# Designing a minibinder for a cytokinin phosphoribohydrolase

The surface this binder covers is an exposed β-strand, with a proline-bearing loop and acidic helical residues nearby. It belongs to cytokinin riboside 5'-monophosphate phosphoribohydrolase from Naumannella. Nothing here is measured: the structures are models, and every verdict on binding comes from a calculation.

Target sequence: MSNAAGQVRRAGSITVFAGAAAGIDDRWAKTAYELGRLIAQGPGTLVFGAGGTGLMGAVSDGALDHGGHVVGVIPESMIEKEWARPDLTELIVTDGMHERKKIMASRADGFICLPGGAGTLEELVEIWSWVNLGFLDSRIVLLDDNGFWQPLLELVQHFERSEFLGEQTRRQLLVAEDPAEALVMALG

Starting binder, 63 residues: MTLRELLEYLVKDFRRTEKIKVFRDTNTISIAFSKDGKLTSVTVTNATPEKRKEVDEIVEEVR

Predicted starting complex, target first:
Amino acid sequence: MSNAAGQVRRAGSITVFAGAAAGIDDRWAKTAYELGRLIAQGPGTLVFGAGGTGLMGAVSDGALDHGGHVVGVIPESMIEKEWARPDLTELIVTDGMHERKKIMASRADGFICLPGGAGTLEELVEIWSWVNLGFLDSRIVLLDDNGFWQPLLELVQHFERSEFLGEQTRRQLLVAEDPAEALVMALG
Amino acid sequence: MTLRELLEYLVKDFRRTEKIKVFRDTNTISIAFSKDGKLTSVTVTNATPEKRKEVDEIVEEVR
Repeated sequence: MSNAAGQVRRAGSITVFAGAAAGIDDRWAKTAYELGRLIAQGPGTLVFGAGGTGLMGAVSDGALDHGGHVVGVIPESMIEKEWARPDLTELIVTDGMHERKKIMASRADGFICLPGGAGTLEELVEIWSWVNLGFLDSRIVLLDDNGFWQPLLELVQHFERSEFLGEQTRRQLLVAEDPAEALVMALG
Repeated sequence: MTLRELLEYLVKDFRRTEKIKVFRDTNTISIAFSKDGKLTSVTVTNATPEKRKEVDEIVEEVR
């Protein structure tokens, strides 16, 4: 029922988007690892793209090291290219990218976006579009570790001021500064 | 590592000591691996008859 402090732990699943590289700032990998640990010890399940490198590797390491249920979702054609790790709790092999994204979304109680590049951004923007169109009713959190996502937030403000999106759409992107805050926001 | 190589690795790693079970649904095939009470799985979605046969051969080959 409750932990020692009387709090109820939530069983749940967080889908994480993250770069396949670690990036130039050493703290990003540390933040990713800590997020993985918190997911494992809190909601319990991490869903991600199955890759073993960079921030993807760091977040999945954090979850696996701390007893989490770690689900990787990857098209067969990408297993070799993205260095899919063979030690996951569950590996779901799809026949394409559309099915991969559908499964990652359908498994999610919430989304957290770590630093990354164009692929990470593509994943984020697609989920954001799905929430905006009403296809998903999930929380999307940017983990703005050391300001990584500020350029995107500035671009979104520009879209809003230029009247290409409204305040409601902008507010769908929640912003956290640390992994514990991000997880609380994602689970809402 | 290809899907075939990954499956061969897992089947070989688990064959000696634990159970491997194959589950088939309309469009999916799942391979569950059990070792010391821990369960892991690989699921192939939208599996064609050819893919199902490939998986069966991999599991049987390491037997």

Binder strand 3 pairs with the target strand, through backbone hydrogen bonds from S41, T43 and T45 to target T89, L91 and V93. Binder helix 1 lays L3, L6 and Y9 across target E76, I79, P86, L91 and V93. Binder N46 hydrogen-bonds to target D95 and E99, and binder K51 forms a salt bridge with target E76.

Residues numbered 76 and above are always the target's, and lower numbers the binder's. Each variant is built on the current lead and compared with it, beginning with the starting design.

## L10V and L39T

Q: What follows from L10V in helix 1 and L39T in strand 3?

A: The pair is predicted to be harmless. Old and new side chains alike only graze the target, at P86 and T89 respectively, which may explain the tolerance. Small contact shifts elsewhere leave the ranking about level, and the starting design stays.

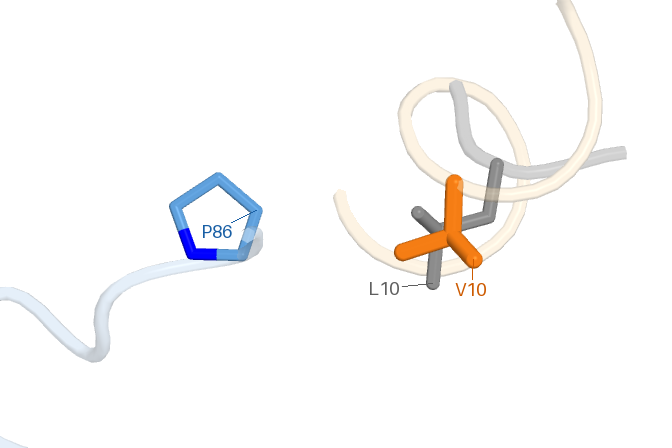
L10V beside target P86, with the old side chain gray, the new one orange and target residues blue. Only one of the repeated predictions is pictured each time, with dashes for its possible hydrogen bonds; the text goes by what most predictions agree on, which may be fewer bonds.

## L6A, L10K, L39A and S41D

Q: How does the binder fare with L6A and L10K in helix 1, plus L39A and S41D in strand 3?

A: It ranks worse and is dropped. The model cannot place it reliably, so explanations are tentative. Alanine lacks the bulk with which L6 covers target P86 and L91, and aspartate, a poor strand former, could unsettle the pairing at position 41.

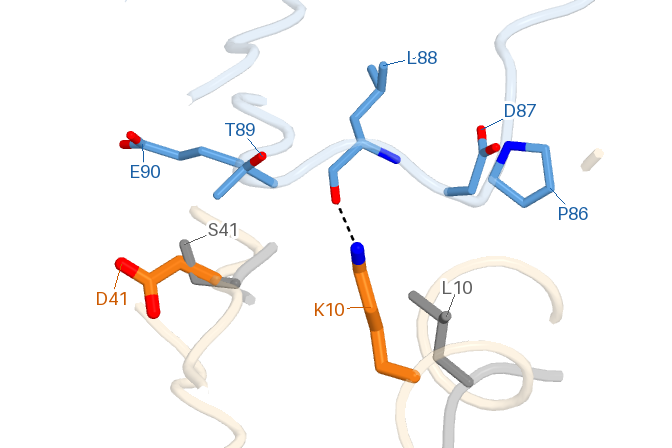
S41D and L10K, with target P86 through E90.

## T40Q and S41T

Q: What do the neighboring strand 3 substitutions T40Q and S41T bring?

A: Predicted affinity rises, making this the current lead. T40 rests against target T89, whereas the longer Q40 hydrogen-bonds to the backbone of P86 and L88 and touches D87. T41 keeps the pairing with T89 and L91, and its β-branched side chain suits a strand. Either change could be responsible.

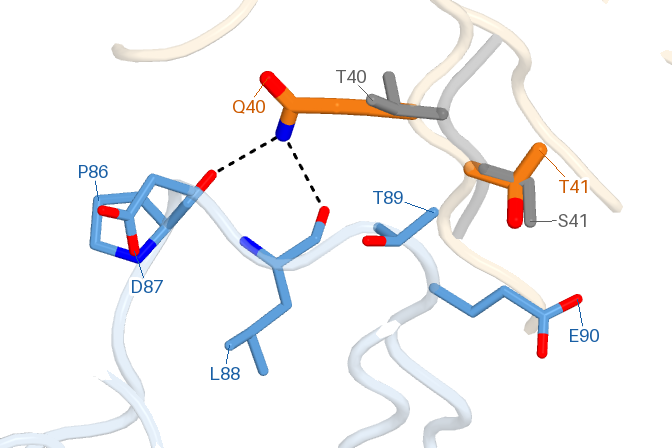
S41T and T40Q, with target P86 through E90.

## Y9H, L10A, V42L and T45Y

Q: Suppose helix 1 takes Y9H and L10A while strand 3 takes V42L and T45Y?

A: Predicted affinity falls steeply, and the variant is discarded. H9 still meets target P86, A10 loses its faint contact, and L42 reaches V93 as well as L91. Y45 keeps the strand pairing but trades side-chain hydrogen bonds to V93 and E99 for contact with I92 and I103. The ring may be too bulky, though four changes share the blame.

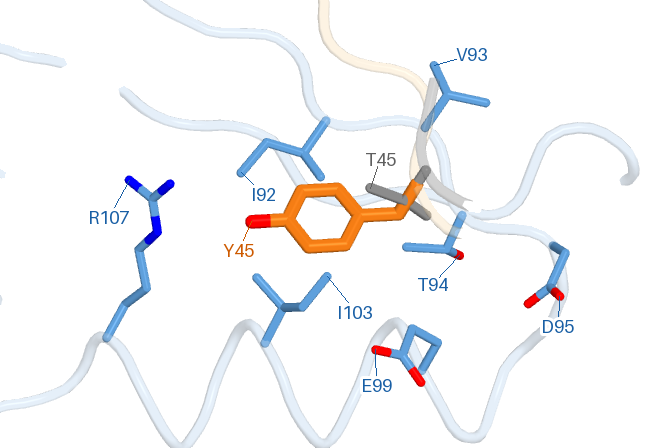
T45Y among target I92, V93, E99 and I103.

## L3M and L10G

Q: Where do L3M and L10G, both in helix 1, leave the design?

A: It ranks far worse and is not kept. L3 touches target E76 and I79, but M3 retains only E76, and binder L6 shifts from L91 to I79. G10 lets go of P86. Glycine tends to destabilize helices, so both a looser helix and a poorer fit are plausible.

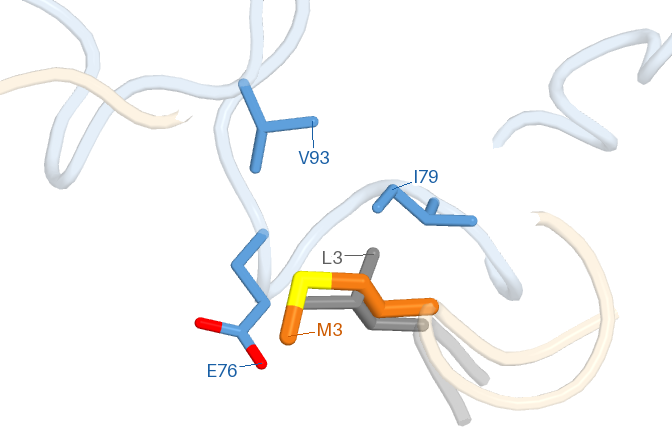
L3M with target E76, I79 and V93.

## R16D and V44I

Q: What is the effect of R16D in a loop and V44I in strand 3?

A: The calculation favors the pair, which becomes the current lead. Position 16 has no lasting target contact either way, and I44 skims V93 just as valine does. Isoleucine might fill the binder's interior better, but the contacts do not explain the gain.

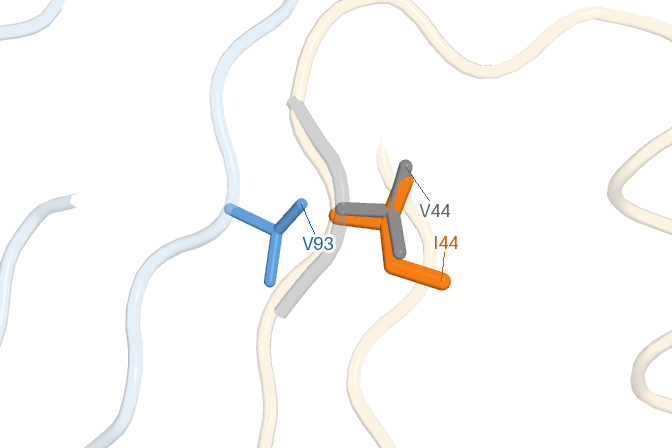
V44I beside target V93.

## T2I and Q40L

Q: How does the calculation treat T2I, just before helix 1, with Q40L in strand 3?

A: It strongly disfavors them, so neither is retained. I2 presses more firmly on target I79, but binder L3 loses I79 and V93, and M1 loses its backbone bond to E80. L40 lies against E90, and its hydrocarbon side chain cannot reproduce glutamine's hydrogen bonds to P86 and L88. Both regions may pay a price.

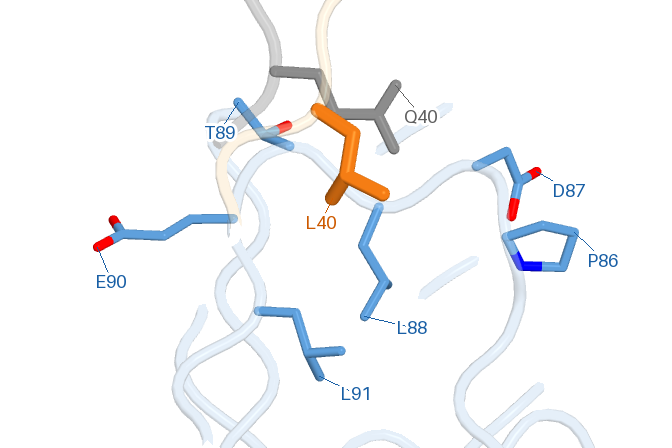
Q40L with target P86 through L91.

## Q40I and K51I

Q: What about isoleucine in both strand 3 and helix 2, through Q40I and K51I?

A: Predicted affinity is lower, and the current lead stands. I40 merely brushes target L88 and T89, while I51 gives up the salt bridge to E76. Closer contact between binder I44 and target V93 apparently does not repay the lost polar interactions.

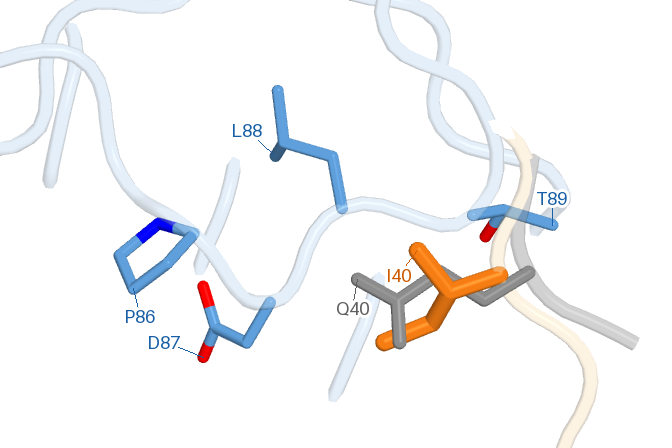
Q40I with target P86 through T89.

## L39Y and Q40F

Q: What happens when L39Y and Q40F put adjacent aromatic rings on strand 3?

A: The variant ranks far worse and is set aside. No dependable binding arrangement emerges, so new contacts cannot be read. Phenylalanine cannot supply glutamine's hydrogen bonds to the target loop, and the rings may also crowd it.

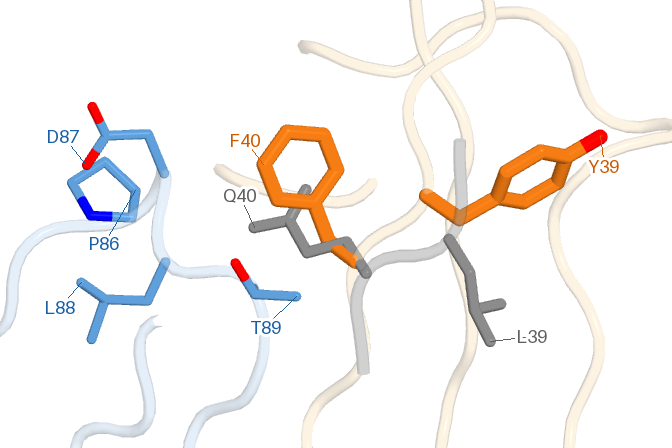
Q40F and L39Y, with target P86 through T89.

## T2F and N46R

Q: How do the loop substitutions T2F and N46R perform?

A: They are predicted to be very harmful and are left behind. F2 only grazes target I79. R46 gains a salt bridge to E99 and still touches D95, but the asparagine's hydrogen bond to D95 disappears, as does binder L6's contact with L91. Pairing opposite charges does not ensure a better prediction.

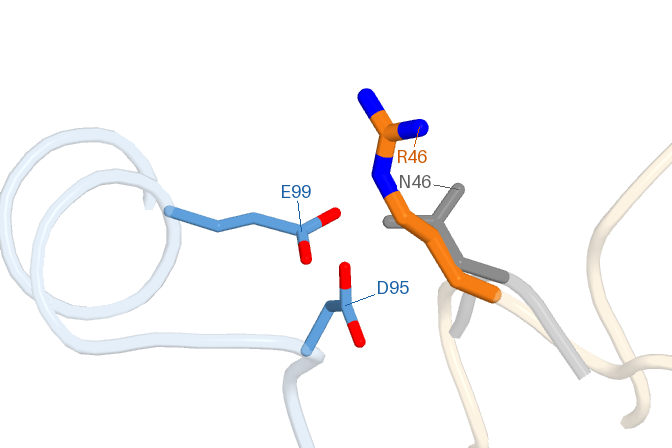
N46R with target D95 and E99.

## L6Q and L10Y

Q: What comes of L6Q and L10Y on neighboring turns of helix 1?

A: Predicted affinity falls, and the current lead is unchanged. Q6 leaves target P86 and L91 for I79 and a hydrogen bond to the A84 backbone. Y10 contacts P86 and bonds to its backbone, while Q40 loses its own bond there and L3 loses V93. The new bonds seem a poor exchange for hydrophobic cover.

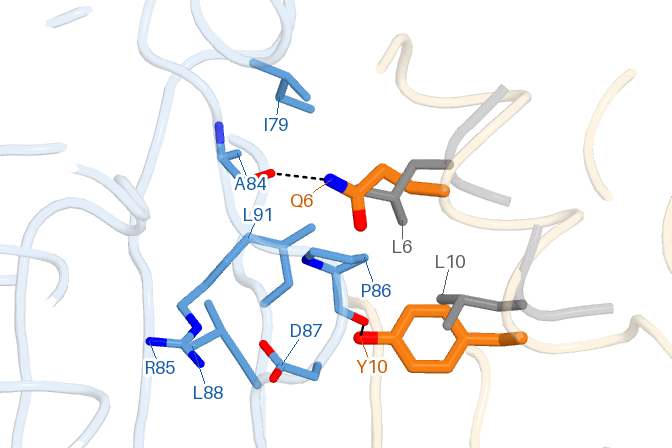
L6Q and L10Y, with target I79, A84, P86 and L91.

## L6I, K21E, T26E and T45I

Q: Consider L6I in helix 1, K21E in strand 1, T26E in a loop and T45I in strand 3: what results?

A: Predicted affinity is higher, and all four enter the current lead. I6 preserves contact with target P86 and L91, and both glutamates lie outside the interface. I45 keeps the backbone pairing with V93 and exchanges threonine's side-chain hydrogen bonds for contact with I92. Since Y45 also reaches I92, a compact shape may matter, though no substitution is isolated. Q40's bond to P86 goes, so it appears dispensable.

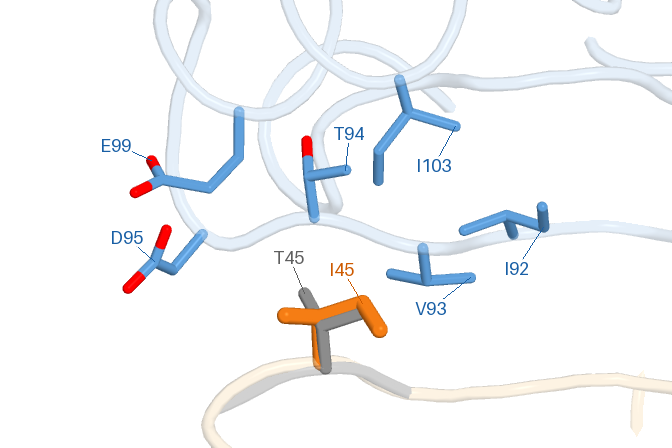
T45I among target I92, V93, T94 and E99.

## L3I and N46Q

Q: How do the chemically conservative L3I in helix 1 and N46Q after strand 3 turn out?

A: The variant ranks far worse and goes no further. I3 loses leucine's contacts with target E76, I79 and V93, and binder I6 slips from P86 to E76. Q46 touches D95 without hydrogen-bonding to it. Branching and length evidently may matter even when the chemistry is similar.

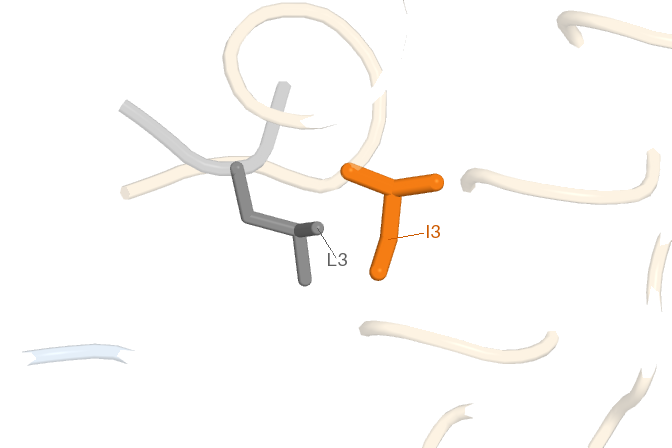
L3I, with the old binder laid onto the new pose and no target residue close enough to draw.

## T41N and T43F

Q: What do T41N and T43F do in the middle of strand 3?

A: Predicted affinity falls sharply, so both threonines stay. Their backbones pair with target T89, L91 and V93, whereas the variant cannot be positioned with confidence. Asparagine's weak preference for strands or phenylalanine's bulk might disturb that pairing.

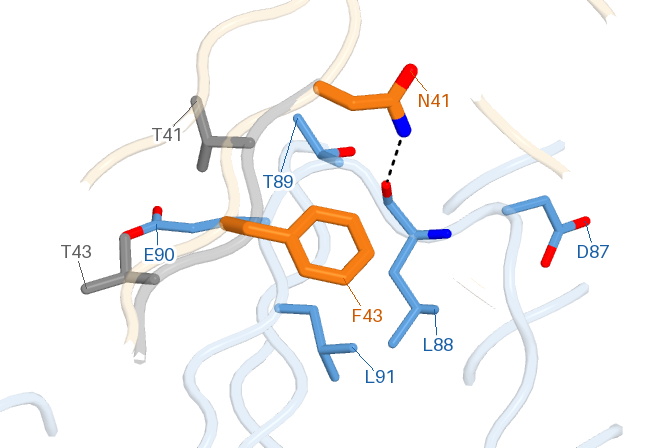
T41N and T43F, with target D87 through L91.

## T17G and A47P

Q: Does anything change with T17G and A47P, both in loops?

A: They are predicted to be helpful and join the current lead. Neither position holds on to the target before or after, although binder I45 gains contact with T94. Glycine may ease a turn and proline may stiffen the loop after strand 3, but the contacts establish neither idea.

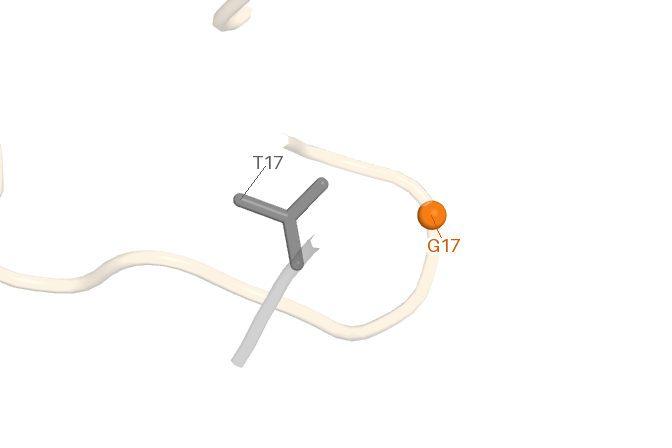
T17G, with the old binder laid onto the new pose and no target residue near enough to show.

## I6W, Q40R, N46H and K51Y

Q: What if I6W, Q40R, N46H and K51Y enlarge side chains around the interface?

A: The calculation heavily disfavors this variant, and it is dropped. W6 keeps target P86 and L91 and adds R85, R40 bonds to the backbone of P86 and L88, and H46 still bonds to D95. Y51 replaces the E76 salt bridge with a hydrogen bond. Lost charge pairing or crowding may contribute, but these plentiful contacts hardly explain so large a decline.

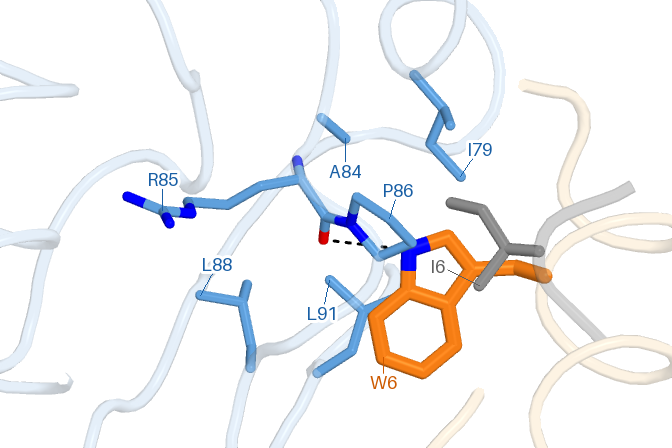
I6W with target R85, P86 and L91.

## K19T and L39H

Q: How does the design respond to K19T in strand 1 and L39H in strand 3?

A: Predicted affinity is essentially unchanged, and the current lead remains. Position 19 stays clear of the target, and H39 brushes T89 as leucine does. Q40 regains P86 and D87 while N46 loses some contact with D95, with no evident net effect.

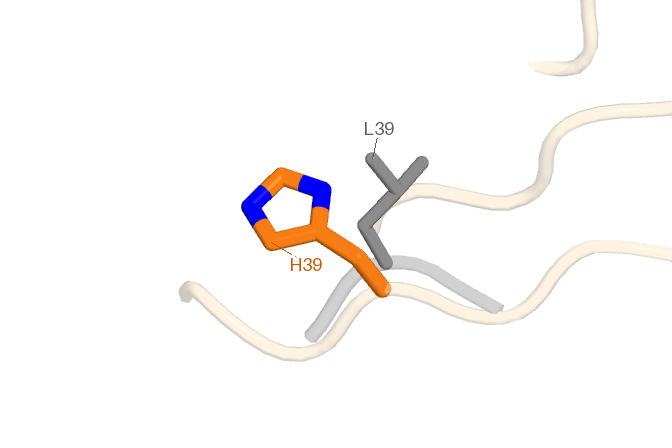
L39H, with no target residue close enough to draw.

## S34A and K53E

Q: What is the verdict on S34A in strand 2 and K53E in helix 2?

A: The variant ranks about the same and is not adopted. Neither position engages the target in either form, which probably explains why even a charge reversal is tolerated.

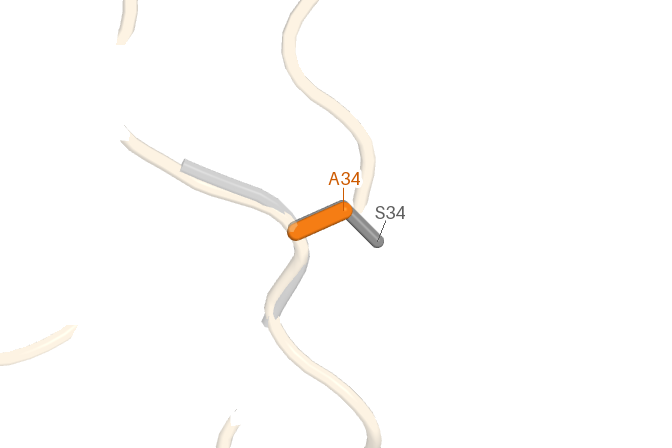
S34A, with no target residue near enough to show.

## The resulting design and what the target wants

The best design carries L6I, R16D, T17G, K21E, T26E, T40Q, S41T, V44I, T45I and A47P. It ranks far better than the start, and its interface is predicted with confidence.

Final sequence: MTLREILEYLVKDFRDGEKIEVFRDENTISIAFSKDGKLQTVTIINPTPEKRKEVDEIVEEVR

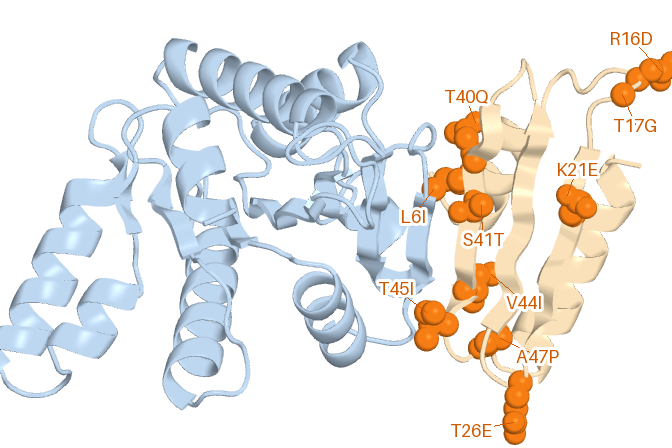
The whole final complex, with the target pale blue, the binder pale orange and side chains that differ from the start as orange spheres.

Because substitutions come in groups, preferences at single positions remain inferences. The predictions favor a binder strand paired with target T89, L91 and V93, using β-branched T41, T43 and I45. Binder V42 covers L91, and I45 also meets I92, T94 and E99. Beside this strand they favor aliphatic side chains of the proper shape: leucine at 3 against target E76, I79 and V93, and isoleucine or leucine at 6 against P86 and L91. Binder M1 and Y9 add cover over P86.

Around the rim, the predictions favor specific polar partners: binder Q40 for the backbone of target L88, N46 for D95 and K51 for E76. Position 39 tolerates threonine or histidine, and loop changes away from the target can accompany gains.

The calculation disfavors variants with hydrophobic residues at 40, aromatic rings at 43 or 45, a tiny, polar or oversized residue at 6, or replacements for L3, N46 or K51. Here, the predictions favor a close fit over sheer bulk or extra contacts.